The target is dynein light chain from Chlorophyta.

Target sequence: MAAAVEAASPPAAAQQQQQHGQPPDMEAFLRQAKYPLIKYTDMTAEMREEAMDVCITAVEKYPQDVEKCTQMIKDQMDKKFGAPWHVVVGRAFAYEITYELRSILYLFVGGTTGVLLWKM

Starting minibinder sequence: RLDLRLRRRDRTVDIDARPDEDRVEIENEDAVVTIEFGPDGRTARVRIIFRNDDGRFDPDDEVYFASTVR

Here is the predicted structure of the unmutated complex.
Amino acid sequence: MAAAVEAASPPAAAQQQQQHGQPPDMEAFLRQAKYPLIKYTDMTAEMREEAMDVCITAVEKYPQDVEKCTQMIKDQMDKKFGAPWHVVVGRAFAYEITYELRSILYLFVGGTTGVLLWKM
Amino acid sequence: RLDLRLRRRDRTVDIDARPDEDRVEIENEDAVVTIEFGPDGRTARVRIIFRNDDGRFDPDDEVYFASTVR
């Protein structure tokens, strides 16, 4: 049986999502549409993972209450990493901020909920 | 000092707030902004509703900002 030798040498998969170059997987595609998409961060990998988990958990707990979602994220970040943290939650927005280096994270959860957080 | 600029479509909101009052409401051509300070003056909660293209408010355009006041 001929393996799919027509599978081209895809571009380096790591350049967009570390999985680039695999055939499209409908299950993975649907999961990615619901999974957080990081738009920008300069956090360390460890801080980024914890911050993402905080954001995901808050959005899942308060999917219809932006105020409570935002407050939960700020409270958790202040506890985990020390105050003061600043958090914005809402649909698609752009920002201009002054922030402490290595503390910014901007991501989308659920495809439509934008979360921006930083320390100052 | 809190220095944040948010944009949605062609609307812009600048937030530069001081904790002189418990609650401040500002309405202009771009948005309505409500700022509430916590009971000890150390936290601020900011609700922003941007105007849509026809100049009315769309509840789906709500943005919420939580911050620590210095």

All structures and binding effects here are computed predictions that only experiments could confirm.

Relative to the starting design, lysine in place of the binder's Glu62 makes the predicted interaction neither stronger nor weaker. Either side chain only grazes the target's Val89, Gly90 and Arg91, which may be why reversing the charge matters so little. The starting design remains the incumbent, the best so far.

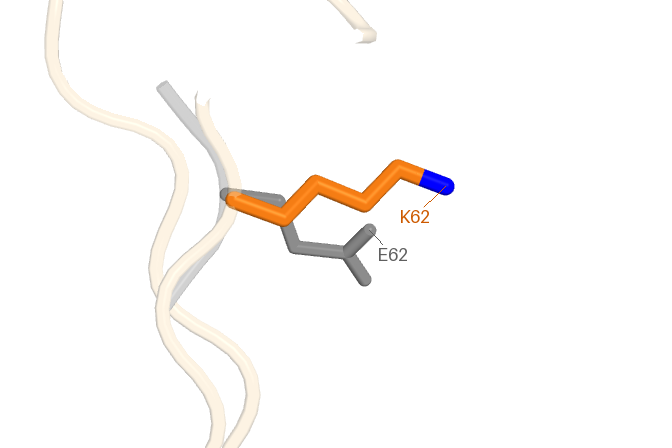
Lysine in place of Glu62, with no target residue near enough to draw; close-ups show old side chains in gray, new ones in orange and target residues in blue. Each close-up shows one of several predicted models, with close polar atoms joined by dashes; the text counts only contacts that most of the models share.

The binder bearing leucine in place of both Val63 and Phe65 is predicted to outperform the incumbent. On the binder's sixth strand, Leu63 rests against the target's Val88, Gly90 and Phe93, where valine hardly reached the surface. Leu65 keeps the contact with target Val88 but loses Trp118, and the binder's Ala66 gains target Thr70 and Gln71. Better hydrophobic packing is a plausible cause, though this step cannot separate the changes. Both are carried forward.

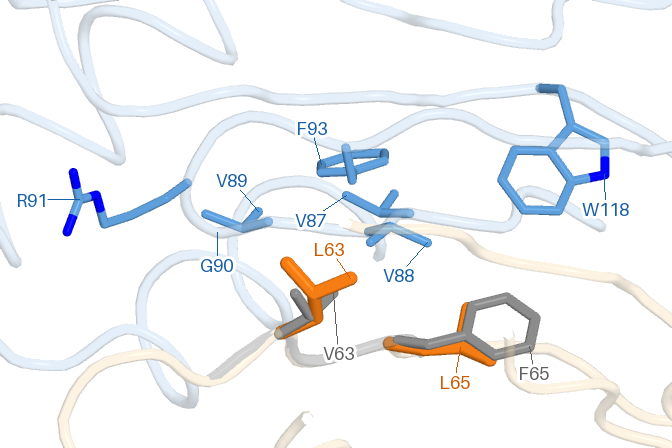
Leucines in place of Val63 and Phe65, with the old binder overlaid on the new pose, near target Val88, Gly90, Phe93 and Trp118.

With lysine in place of Leu63, what follows for predicted binding is a large impairment. The leucine lay against the target's Val88, Gly90 and Phe93, and the variant has no reliable bound arrangement. Burying a charge in that nonpolar patch is probably costly, and Leu63 stays.

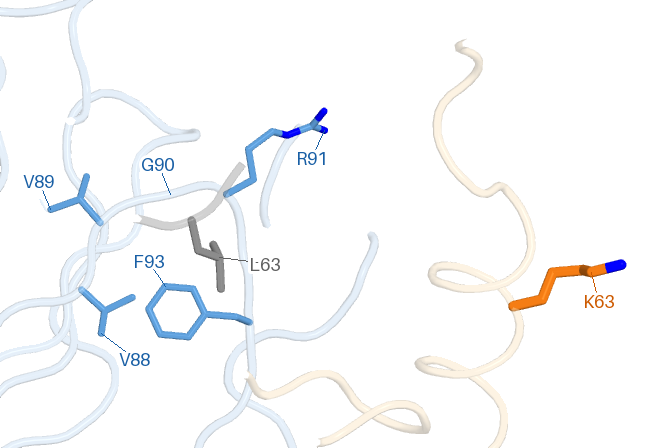
Lysine in place of Leu63, overlaid on the earlier pose beside target Val88, Gly90 and Phe93.

Proline in place of Arg8 is expected to impair binding severely. Arg8, on the binder's first strand, hydrogen-bonds to the backbone of target Ala92, whereas the variant cannot be placed with confidence. Proline lacks an amide hydrogen and restricts the backbone, so it may distort the strand as well as remove that bond.

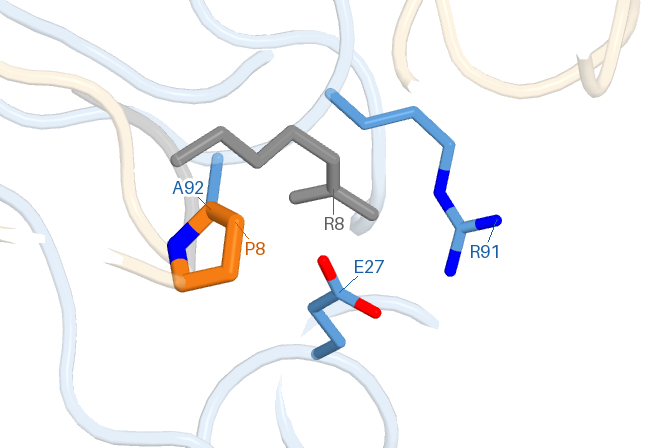
Proline in place of Arg8, overlaid on the earlier pose near target Glu27, Arg91 and Ala92.

Relative to the incumbent, asparagine in place of Arg47 makes the modelled interaction weaker. Neither residue holds a steady target contact from this site on the fifth strand, and the binder's Arg70 even gains a hydrogen bond to the backbone of target Met120. The contacts do not explain the loss, and the change is dropped.

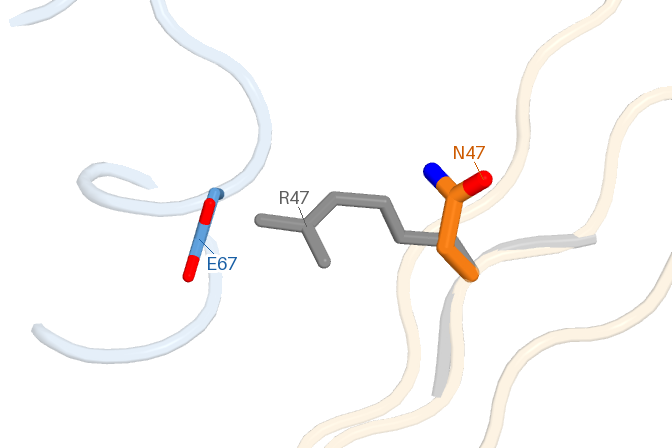
Asparagine in place of Arg47, shown with target Glu67.

The binder bearing aspartate in place of Thr43 and leucine in place of Asp61 is predicted to fall far short of the incumbent. Position 43, on the fifth strand, has no lasting target contact either way. The loop residue Asp61 brushes target Arg91, and leucine gives that up. Losing a favorable charge could matter, but neither change can be blamed alone.

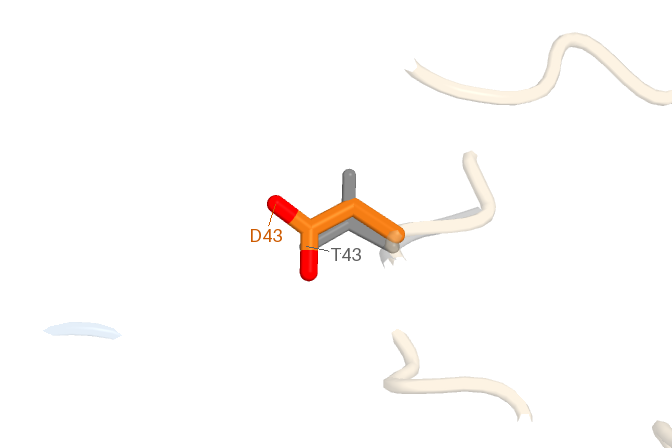
Aspartate in place of Thr43, with no target residue near enough to draw.

The next step puts histidine in place of Arg8, and computed binding suffers greatly. Histidine still hydrogen-bonds to the backbone of target Ala92, so that bond does not account for the difference. Arginine's reach or charge may contribute something the contacts miss, and it is retained.

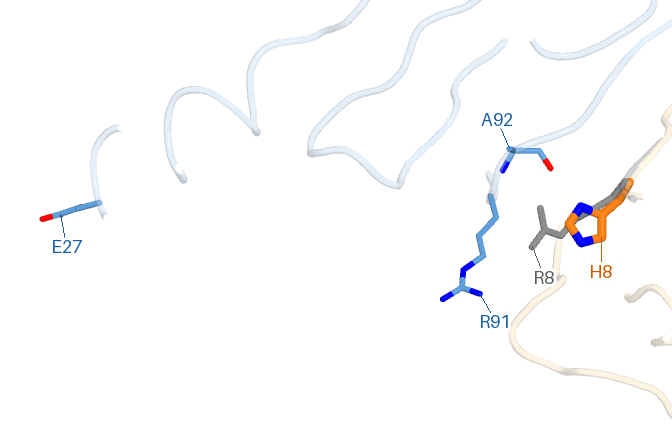
Histidine in place of Arg8, near target Glu27, Arg91 and Ala92.

Glutamate in place of Arg7, together with serine in place of Thr68, is expected to make no real difference to binding. Glu7 loses the salt bridge to target Glu96 and the packing against Ala94, but keeps the backbone hydrogen bond to Ala94. Ser68, like threonine, hydrogen-bonds to target Lys74 and touches Pro84. The salt bridge seems dispensable in this pairing, and the incumbent stands.

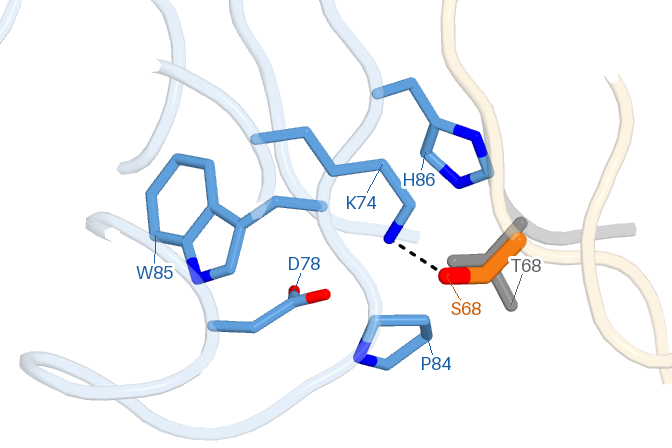
Serine in place of Thr68, among target Lys74, Asp78, Pro84, Trp85 and His86.

Compared with the incumbent, glutamate in place of Leu6 makes the predicted interaction far weaker. Leu6 reaches from the first strand to the target's Phe93 and Tyr95, while the variant finds no dependable pose. A carboxylate, which favors water, is probably a poor partner for these aromatic rings.

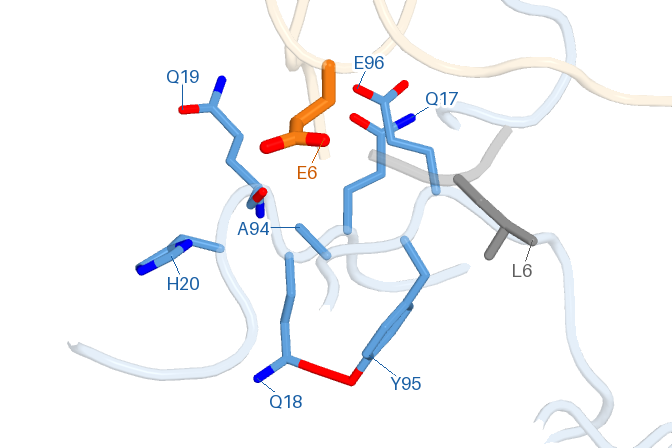
Glutamate in place of Leu6, overlaid on the earlier pose near target Ala94, Tyr95, Glu96 and Gln17 through His20.

The binder bearing proline in place of Asp61 badly underperforms the incumbent in the prediction. The glancing contact with target Arg91 disappears, as it did with leucine. Both results suggest that aspartate supplies a useful charge or loop shape, although so faint a contact hardly explains so large a loss.

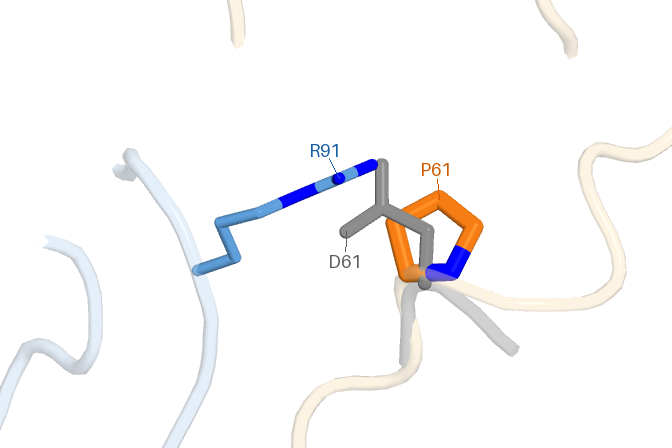
Proline in place of Asp61, shown with target Arg91.

The binder next receives lysine in place of Arg7 and phenylalanine in place of Leu63, with no net effect on computed binding. Lys7 preserves the contacts with target Ala94 and the salt bridge to Glu96. Phe63 still meets target Gly90 and Phe93 but trades Val88 for Arg91, while the binder's Leu6 loses target Tyr95. Keeping each side chain's general character appears to be tolerated, but neither change is adopted.

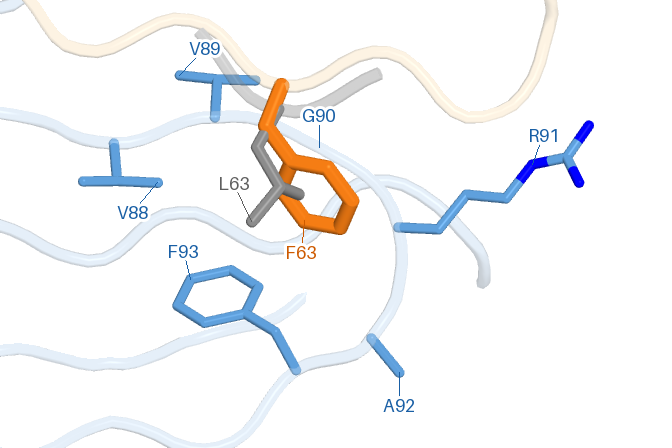
Phenylalanine in place of Leu63, beside target Val88 through Phe93.

Aspartate in place of Arg8, combined with glutamate in place of Ala66, is expected to impair binding greatly. In the incumbent, Arg8 bonds to the backbone of target Ala92, and Ala66 pairs with the backbone of target Val87 while nestling against the helix residues Thr70, Gln71 and Lys74. No trustworthy complex emerges for the variant. Glutamate may crowd the helix, but earlier steps suggest that losing Arg8 could be enough.

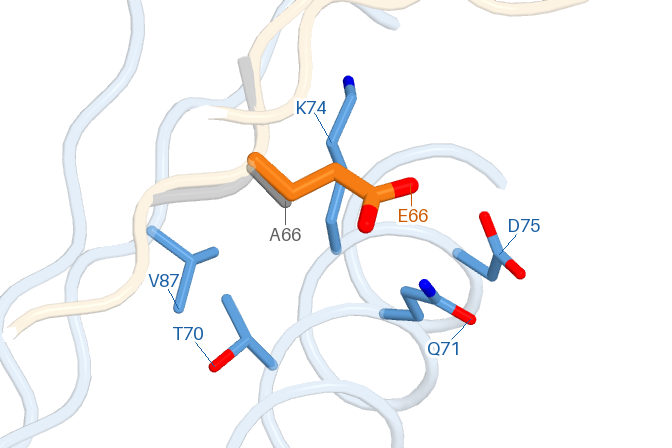
Glutamate in place of Ala66, near target Thr70, Gln71, Lys74, Asp75 and Val87.

Relative to the incumbent, valine in place of Leu63 makes the modelled interaction weaker. Packing against the target's Val88, Gly90 and Phe93 gives way to marginal contact with Val88, Val89 and Gly90. Because Leu65 is still present, this reversal isolates position 63 and shows that leucine there contributes, probably through its longer reach.

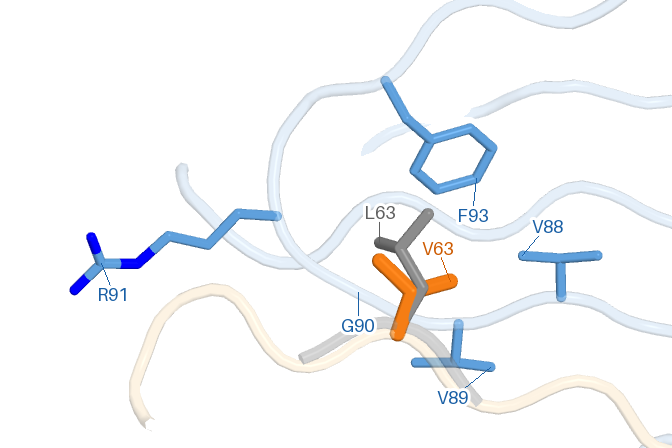
Valine in place of Leu63, beside target Val88, Val89, Gly90 and Phe93.

The binder bearing valine in place of Arg5 is predicted to perform like the incumbent. Valine loses the salt bridge to target Glu96 but keeps both the backbone hydrogen bond and the packing with that residue, and the binder's Arg7 now leans on it too. Strand pairing seems to matter more here than charge. The incumbent keeps Arg5.

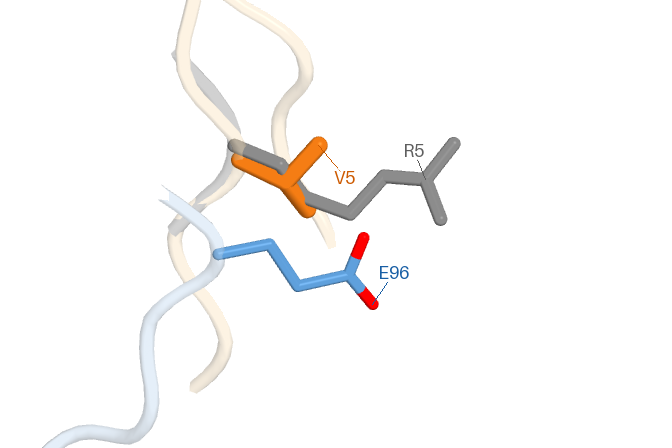
Valine in place of Arg5, next to target Glu96.

With tryptophan in place of Leu63 and asparagine in place of Tyr64, what follows is a steep fall in predicted binding. Leu63 filled the patch at target Val88, Gly90 and Phe93. Tyr64 lay against the target's Val66, Glu67 and Thr70, hydrogen-bonding to Glu67 and pairing with the Val89 backbone. The variant has no convincing pose. Tryptophan may be too bulky, or asparagine too small and polar, and this step cannot tell which.

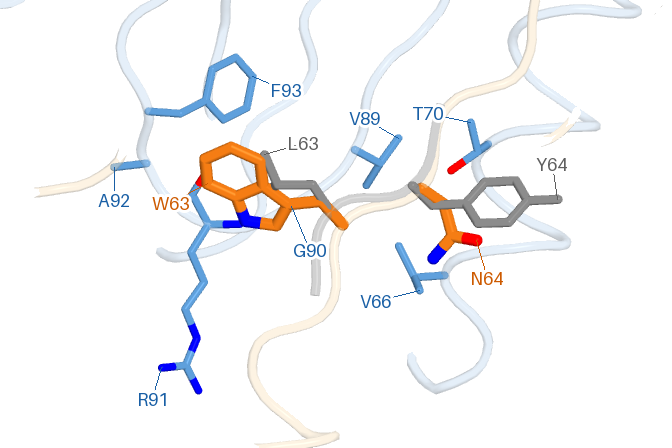
Tryptophan in place of Leu63 and asparagine in place of Tyr64, near target Val66, Thr70 and Val89 through Phe93.

Tryptophan in place of Leu6, along with histidine in place of Leu65, is expected to weaken binding sharply. Leu6 touched the target's Phe93 and Tyr95, and Leu65 its Val88, but the variant's placement is uncertain. Extra bulk at one site or polarity at the other could spoil the hydrophobic fit, so both leucines stay.

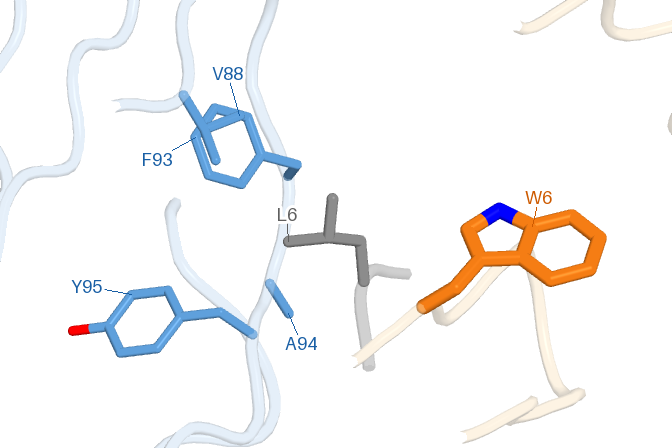
Tryptophan in place of Leu6, overlaid on the earlier pose near target Val88, Phe93, Ala94 and Tyr95.

Relative to the incumbent, valine in place of Asp3 and serine in place of Gly38 make the predicted interaction stronger. Neither position, on the first strand and in a loop respectively, steadily contacts the target before or after. Valine suits strands better than aspartate and might steady the fold, but the contacts offer no explanation and neither change is isolated. Both are carried forward.

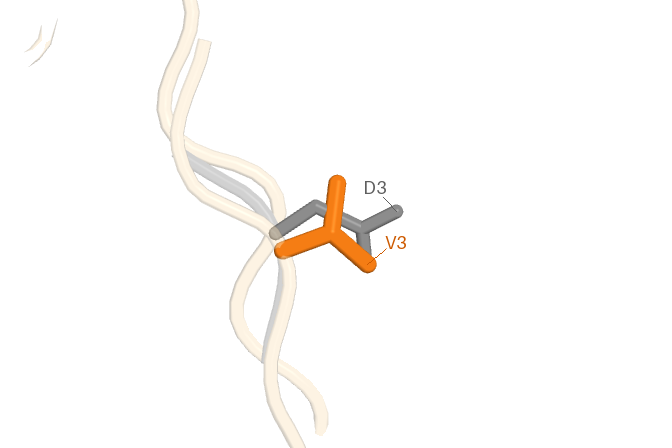
Valine in place of Asp3, with no target residue near enough to draw.

The binder bearing alanine in place of Val46 is predicted to outperform this new incumbent. Neither side chain engages the target from the fifth strand, yet contacts shift elsewhere. The binder's Thr68 gains a backbone hydrogen bond with target Trp85, its Arg70 settles against target Pro84, and its Arg8 no longer sits close to the like charge of target Arg91. Meanwhile, its Leu4 and Leu6 lose target Ile97 and Tyr95, respectively. The smaller residue may let the binder seat itself differently, and the change is kept.

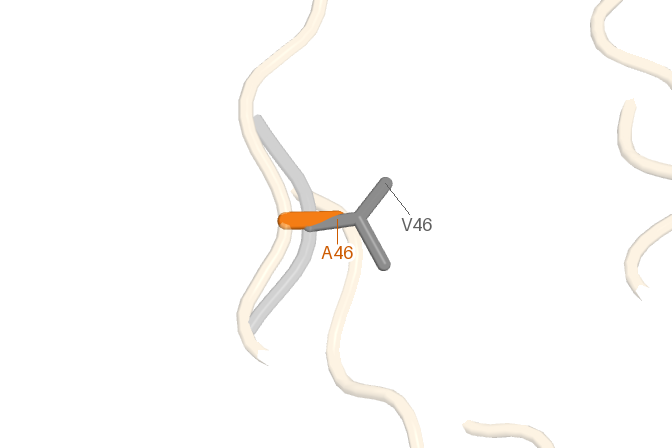
Alanine in place of Val46, with no target residue near enough to draw.

The best design overall carries Val3, Ser38, Ala46, Leu63 and Leu65. It is predicted to bind far better than the starting design, with a confidently modelled interface.

Final sequence: RLVLRLRRRDRTVDIDARPDEDRVEIENEDAVVTIEFSPDGRTARARIIFRNDDGRFDPDDELYLASTVR

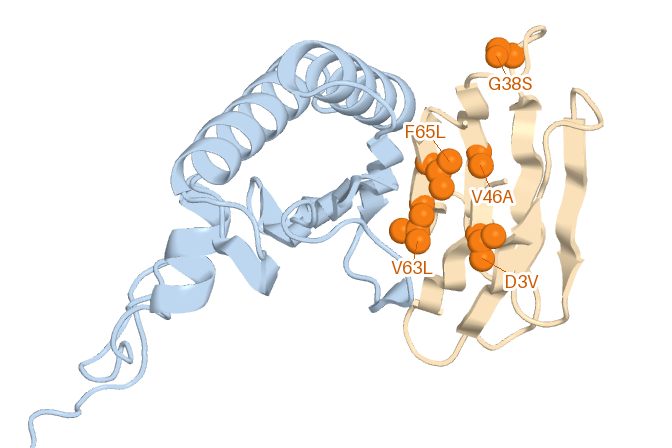
The whole final complex, with the target pale blue, the binder pale orange and side chains that differ from the start as orange spheres.

The predictions favor a binder that pairs backbone to backbone with this target's strands. Binder positions 5 and 7 pair with target Glu96 and Ala94, and positions 64, 66 and 68 with target Val89, Val87 and Trp85. Nonpolar side chains fill in alongside: leucine at 4 against target Trp118, at 6 and 63 against Val88 and Phe93, and at 65 against Val88. Position 63 needs more reach than valine offers, and phenylalanine appears acceptable there. Tyrosine at 64 and a small alanine at 66 fit the target's helix, while hydroxyl groups at 67 and 68 suit its His86, Lys74 and Asp78.

The predictions also favor keeping the binder's Arg8, Arg47 and Asp61, along with Ala46 and the Val3 and Ser38 pair, although direct contacts explain little of their value. Salt bridges from positions 5 and 7 each appear negotiable. The changes to avoid are charges in the nonpolar sites at 6 and 63, and proline at 8 or 61. Tryptophan at 6 or 63, asparagine at 64, histidine at 65 and glutamate at 66 are also suspect, though each is seen only alongside another change.